# Designing a minibinder against a RusA family endonuclease

The starting design was a 91-residue minibinder built from helices and β-strands, and modeling could not place it on its target with any confidence. That target was a RusA family crossover junction endodeoxyribonuclease from Nocardiaceae.

Target sequence: MIQFFVAGHVGPQGSKSYKGHRGGKPVLVESSGRVKPWRAAVVAEALRHAGELLTGPVGVHAEFILPRPKSASAKAVISAARQIGDTDKLCRSTLDALSNVIYRDDCQVVDLRASKRVALPGETPGAHITITTVTEGASQ

Starting binder sequence: SEEDEKNTLRIRVSFIIPFKGRRYRMSITLRYNKKRKEFILKYEMEDATESEARENGERIFNKFLQALDVDPKDLPKVELEFRVLPARGNQ

The predicted pose of the binder on its target:
Amino acid sequence: MIQFFVAGHVGPQGSKSYKGHRGGKPVLVESSGRVKPWRAAVVAEALRHAGELLTGPVGVHAEFILPRPKSASAKAVISAARQIGDTDKLCRSTLDALSNVIYRDDCQVVDLRASKRVALPGETPGAHITITTVTEGASQ
Amino acid sequence: SEEDEKNTLRIRVSFIIPFKGRRYRMSITLRYNKKRKEFILKYEMEDATESEARENGERIFNKFLQALDVDPKDLPKVELEFRVLPARGNQ
Repeated sequence: MIQFFVAGHVGPQGSKSYKGHRGGKPVLVESSGRVKPWRAAVVAEALRHAGELLTGPVGVHAEFILPRPKSASAKAVISAARQIGDTDKLCRSTLDALSNVIYRDDCQVVDLRASKRVALPGETPGAHITITTVTEGASQ
Repeated sequence: SEEDEKNTLRIRVSFIIPFKGRRYRMSITLRYNKKRKEFILKYEMEDATESEARENGERIFNKFLQALDVDPKDLPKVELEFRVLPARGNQ
């Protein structure tokens, strides 16, 4: 079992913005400016816990802690439902960063569990990440 | 400057990495300024040869470039620096 916390502002991956044409073909780029620094933060923290690459089936659990709005009072309860991207897109950026750092390929992830919530007052935004090895057929 | 600080990603980590059948203690300092398009990766590796440190440092450099979606052609400044440190104890 590998567990760590990545501090940072998680970015959703998979949303593209049109930026014009080059040679008659559309140019599409990531819509969120947070994806790249987030993936770099995940790589850096995962390297602190990496050993040899996992090559078998794995489970991943991610709890995303979204930045608290600056305008929110310390006592306000802030809903995550309309905050910072869809949960599956937050997983996309995070799992992509873990590839070739913790495990070889995202296809090894056979169990994915994720949630998102808004940071409590004083809480550092980021993600709690847990990676486990999965034993297939052990209880057959 | 304050503007540079807002545009600069800074990462500093230390870790143990398996490499060519041995385990090495390694540290990384990454600085990336997205506005100036400056990329500096400094890495240190205990009890390694320069060739081993360079090979592993280039691998980690490429992982960070991939994570940042950085095309090397877009970087007017790239510094890749390695430092071989003496062993601190048992390996």

All structures and binding effects described here were computed, and none was tested by experiment. Each design carried one substitution and was compared with the reference, meaning the best design up to that point.

## The binder's second helix and second strand

In the A67D variant, predicted recognition of the target was poorer than in the starting design, which remained the reference. The substitution put a negatively charged side chain in place of a methyl group on the binder's second helix. Neither version settled into a reliable position on the target, so no contact could explain the difference.

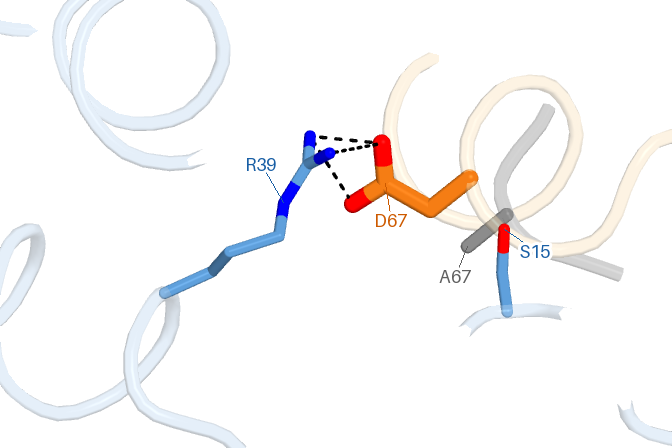
A67D near target S15 and R39, with the old binder laid onto the new pose, the old side chain in gray, the new one in orange and target residues in blue. In every panel, a dashed line is a polar contact in that particular model; the description keeps to bonds found in a majority of the models.

The takeaway for M26Q was that predicted binding improved greatly, and this design became the reference. The binder now sat in a defined position, although Q26, on its second strand, made no lasting contact with the target. Exchanging a hydrophobic side chain for a polar amide may have acted indirectly, perhaps by favoring the binder's fold or discouraging a competing arrangement.

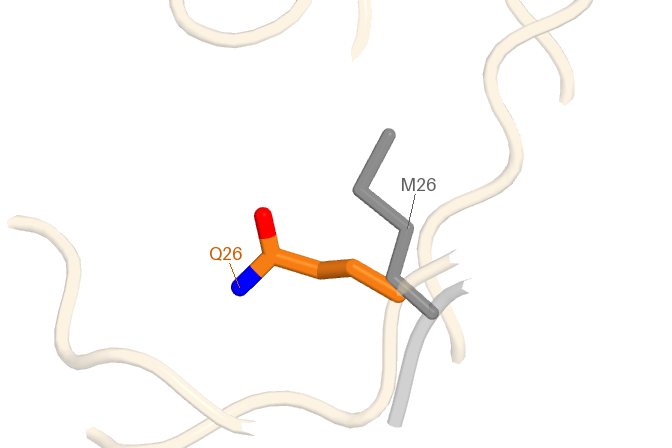
M26Q on the binder's second strand, with no target residue close enough to be drawn.

Modeled affinity following K63T was maintained at about the level of the reference, which kept its lysine. From the second helix, K63 had packed against target V43, A97 and V101, with hydrogen bonds to the backbone of D96, A97 and S99 and to the S99 side chain. The shorter threonine retained only the V43 contact. Binder R59 gained a hydrogen bond to the backbone of target N100, which may have offset part of the loss.

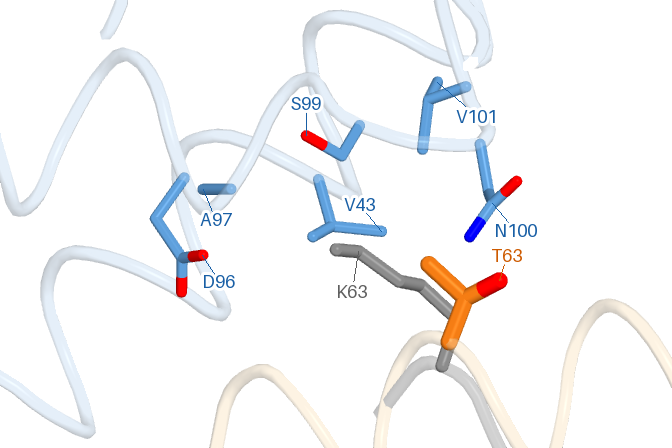
K63T with target V43, D96, A97, S99, N100 and V101.

In silico, A67Q lowered affinity sharply, and it was not kept. In the reference, binder A67 rested against target R39 and formed a backbone hydrogen bond with it. With glutamine there, the binder could no longer be placed reliably. Since aspartate had also done worse than alanine, this part of the helix probably lay too close to the target to accept a larger, polar side chain.

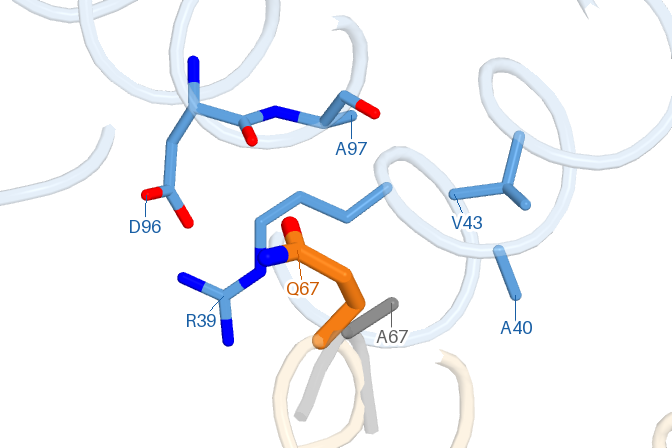
A67Q laid onto the earlier design's pose, with target R39, A40, V43, D96 and A97.

The L68E variant was predicted to recognize the target far more poorly than the reference. Binder L68, at the end of the second helix, had lain against target K36 and A40, and the glutamate design had no well-defined binding mode. An acid beside a lysine can look attractive, but the leucine was probably using the hydrocarbon stem of K36 and the methyl of A40 as a nonpolar surface.

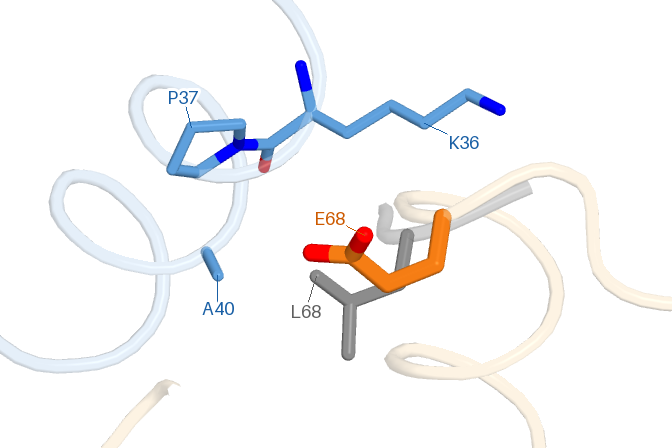
L68E laid onto the earlier design's pose, with target K36, P37 and A40.

## The target surface from A40 to E52

For P18K, the upshot was that computed binding deteriorated badly. P18, on the binder's first strand, had nestled against target loop residues G51 and E52, whereas lysine found no stable partner, even with that acidic residue in the loop. Binder I17 also lost target A50, and binder K63 lost V43 and its bond to the D96 backbone. New contacts from binder S14 and F15 to target R48, and from K63 to the N100 backbone, did not compensate. The rigid proline ring may have held the strand in a shape that fitted the loop.

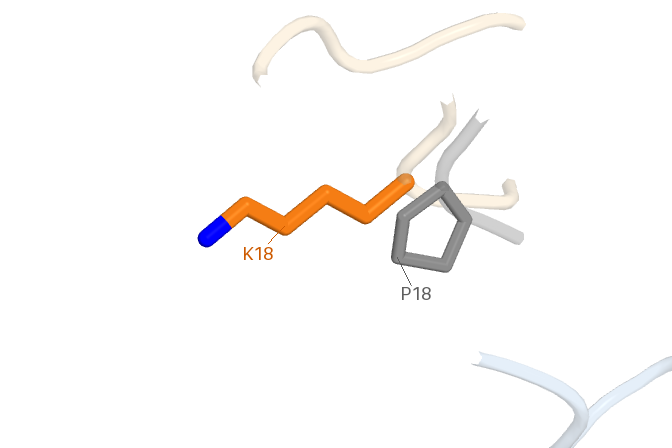
P18K with the old binder laid onto the new pose and no target residue near enough to be drawn.

Predicted affinity following F64T decreased steeply relative to the reference. F64 had reached from the binder's second helix across target A40, V43, A44 and L47, a hydrophobic patch on one face of a helix. With threonine, the model gave no dependable placement. A small, partly polar side chain probably could not cover that patch, and threonine's branching also suits helices poorly.

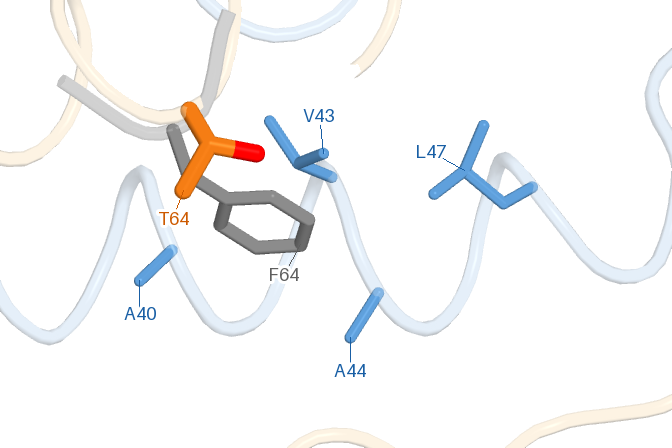
F64T with target A40, V43, A44 and L47.

In the model, I17M raised affinity for the target, and it joined M26Q in the reference. Isoleucine on the binder's first strand had touched only target A50, while methionine kept that contact and also reached L47. Its longer, flexible side chain plausibly extended the hydrophobic packing. Binder R59 also gained a hydrogen bond to the backbone of target N100, although the same bond had appeared with K63T without a net benefit.

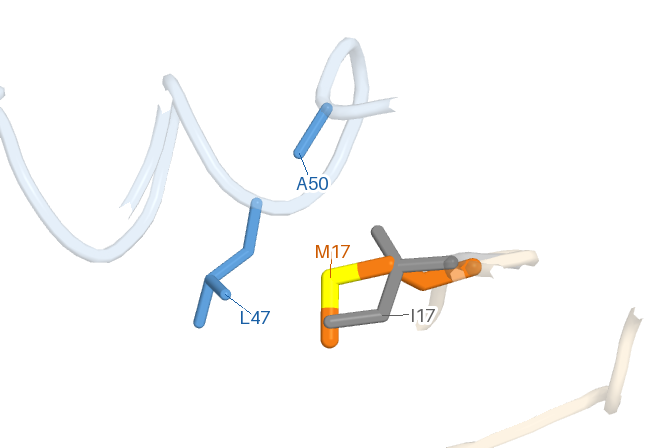
I17M with target L47 and A50.

## The binder's third and fourth strands

In the L41M variant, predicted recognition was about equal to that of the reference, so leucine stayed. Neither side chain at this position on the binder's third strand engaged the target consistently. Trading one hydrophobic residue for another of similar size apparently changed little that mattered to the interface.

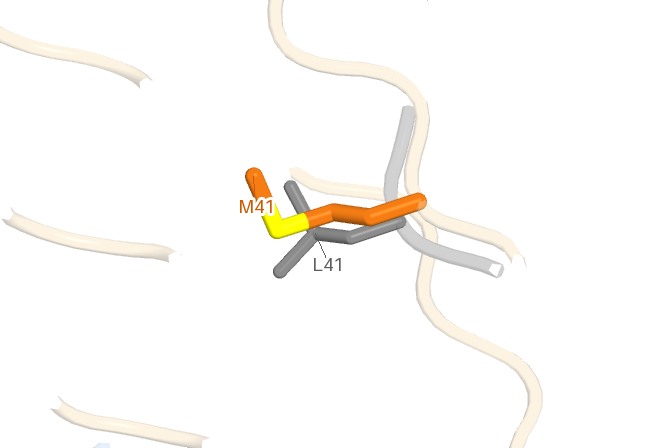
L41M, with no target residue close enough to be drawn.

The result for V78N was that computed binding held steady, and the reference was unchanged. On the binder's fourth strand, neither valine nor asparagine had a persistent target contact. Asparagine is more polar and generally less suited to strands, but any cost to the binder's own stability was not evident in this comparison.

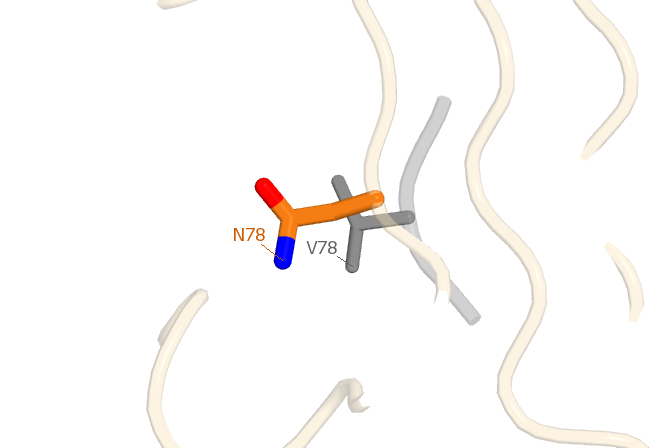
V78N, with no target residue within drawing distance.

## The binder's first strand and second helix

Following F15M, expected affinity fell far below that of the reference. F15 on the binder's first strand had packed against target L47. Methionine touched both L47 and R48, and binder I60 also picked up L47, but binder M17 lost L47 and P18 lost target E52. The flat, stiff aromatic ring may have organized neighboring contacts in a way that a flexible chain could not.

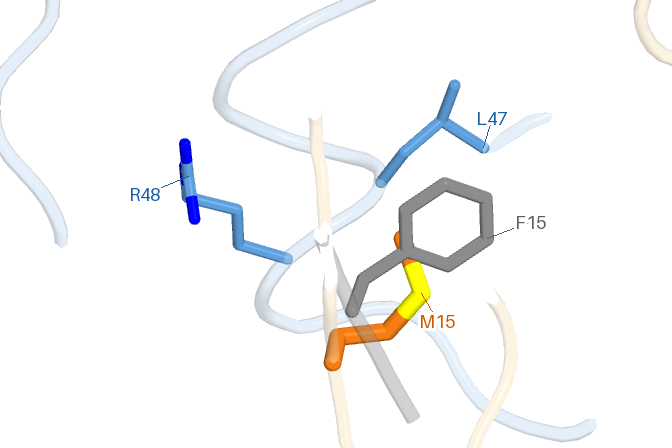
F15M with target L47 and R48.

In silico, K63E reduced affinity by a wide margin. Binder K63 had packed against target V43, A97 and V101 and bonded to the backbone of D96, A97 and S99, while glutamate only grazed S99 and N100. The binder shifted, bringing its L9 onto target P37 and taking its L68 and D69 off target K36. Backbone carbonyls at the end of a helix favor positive charge, so they probably repelled the carboxylate while tolerating the earlier, neutral threonine.

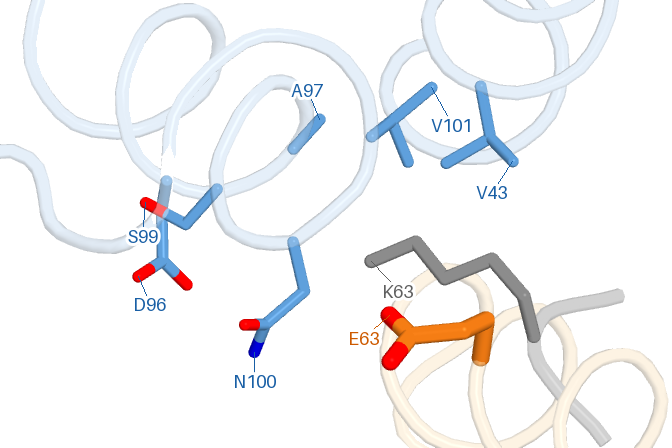
K63E with target V43, D96, A97, S99, N100 and V101.

In the R12P variant, predicted recognition improved over the reference, and the substitution was carried forward with M26Q and I17M. Arginine and proline at this first-strand position each only brushed target R48, so the contacts did not explain the gain. Removing a positive charge near R48 or stiffening the binder's backbone might have helped, but this design could not separate the two.

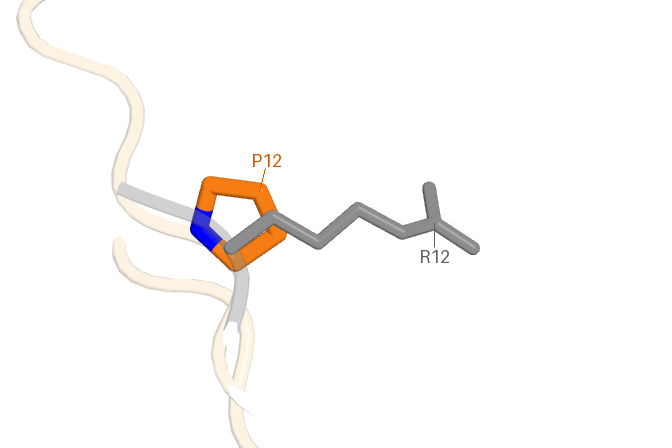
R12P, with no target residue close enough to be drawn.

The takeaway for K63L was that modeled binding held steady, and lysine was retained. Leucine packed against target V43, N100 and V101, giving up the A97 contact and all of lysine's hydrogen bonds. Binder Q66 also lost its hydrogen bond to target D96. Taken with threonine and glutamate, this suggested that avoiding negative charge at binder position 63 mattered more than preserving those bonds.

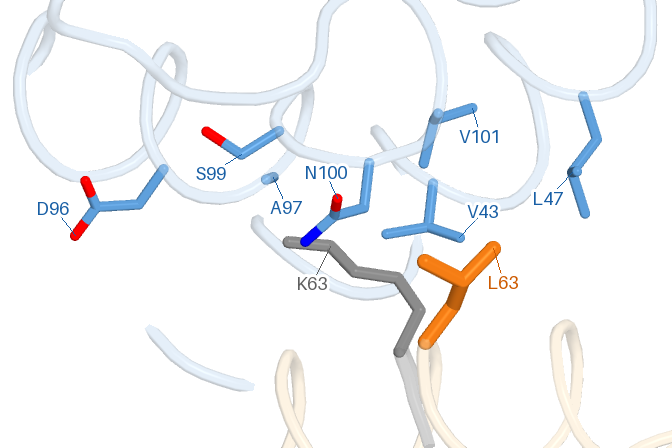
K63L with target V43, L47, D96, A97, S99, N100 and V101.

When F15M was made in the reference that now carried R12P, predicted affinity decreased greatly. Methionine again added target R48 to the L47 contact that phenylalanine had made. Binder M17 left target L47 and A50 for G51, and binder V13 lost A44, while binder I11 gained A44 and K20 formed a backbone hydrogen bond with E52. In both backgrounds M17 came away from L47, supporting the idea that F15 kept the strand seated.

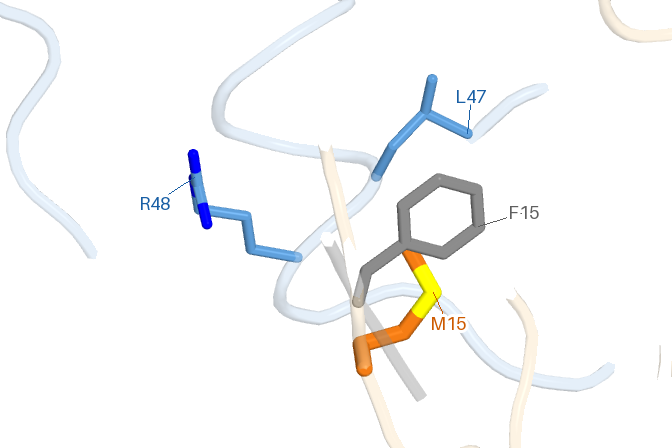
F15M beside target L47 and R48.

By computation, S14H did not appreciably alter affinity, and it was not adopted. Serine and histidine on the binder's first strand both made only glancing contact with target R48. Side chains alternate sides along a strand, so position 14 probably pointed away from the face used by binder V13 and F15, leaving room for a larger residue.

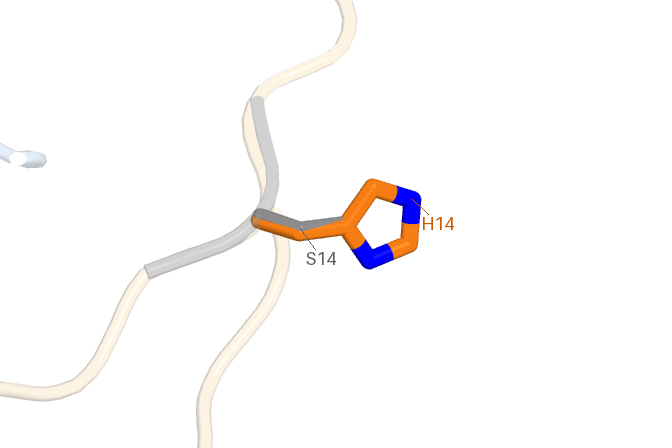
S14H, with no target residue near enough to be drawn.

## The whole interface

The best design overall was R12P+I17M+M26Q. It was predicted to bind far better than the starting design, and its interface was modeled with confidence.

Final binder sequence: SEEDEKNTLRIPVSFIMPFKGRRYRQSITLRYNKKRKEFILKYEMEDATESEARENGERIFNKFLQALDVDPKDLPKVELEFRVLPARGNQ

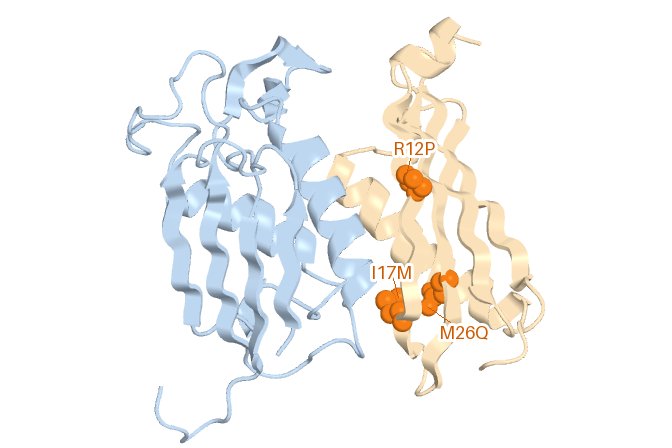
The final complex, with the target in pale blue, the binder in pale orange and the side chains changed by R12P+I17M+M26Q as orange spheres.

The predictions favored a binder that covered the target's helical patch of A40, V43, A44 and L47 with hydrophobic side chains from both a strand and a helix. On the binder, this meant aromatic rings at F15 and F64 and a long, flexible side chain at M17, supported by I11, V13 and I60. At one edge, binder P18 and the G21 backbone met the target loop around E52. At the other, a small A67 and a nonpolar L68 fitted against target R39 and K36 respectively, with binder D69 also resting on K36.

Binder R59, K63 and Q66 supplied hydrogen bonds to the target stretch from D96 to N100, although neutral threonine or leucine served about as well at position 63. The models also preferred glutamine at binder position 26 and proline at 12 despite little or no direct contact, and were indifferent to the substitutions tried at 14, 41 and 78. They argued against acidic residues at 63 or 68, larger polar side chains at 67, lysine in place of P18, and giving up the aromatic ring at 15 or 64.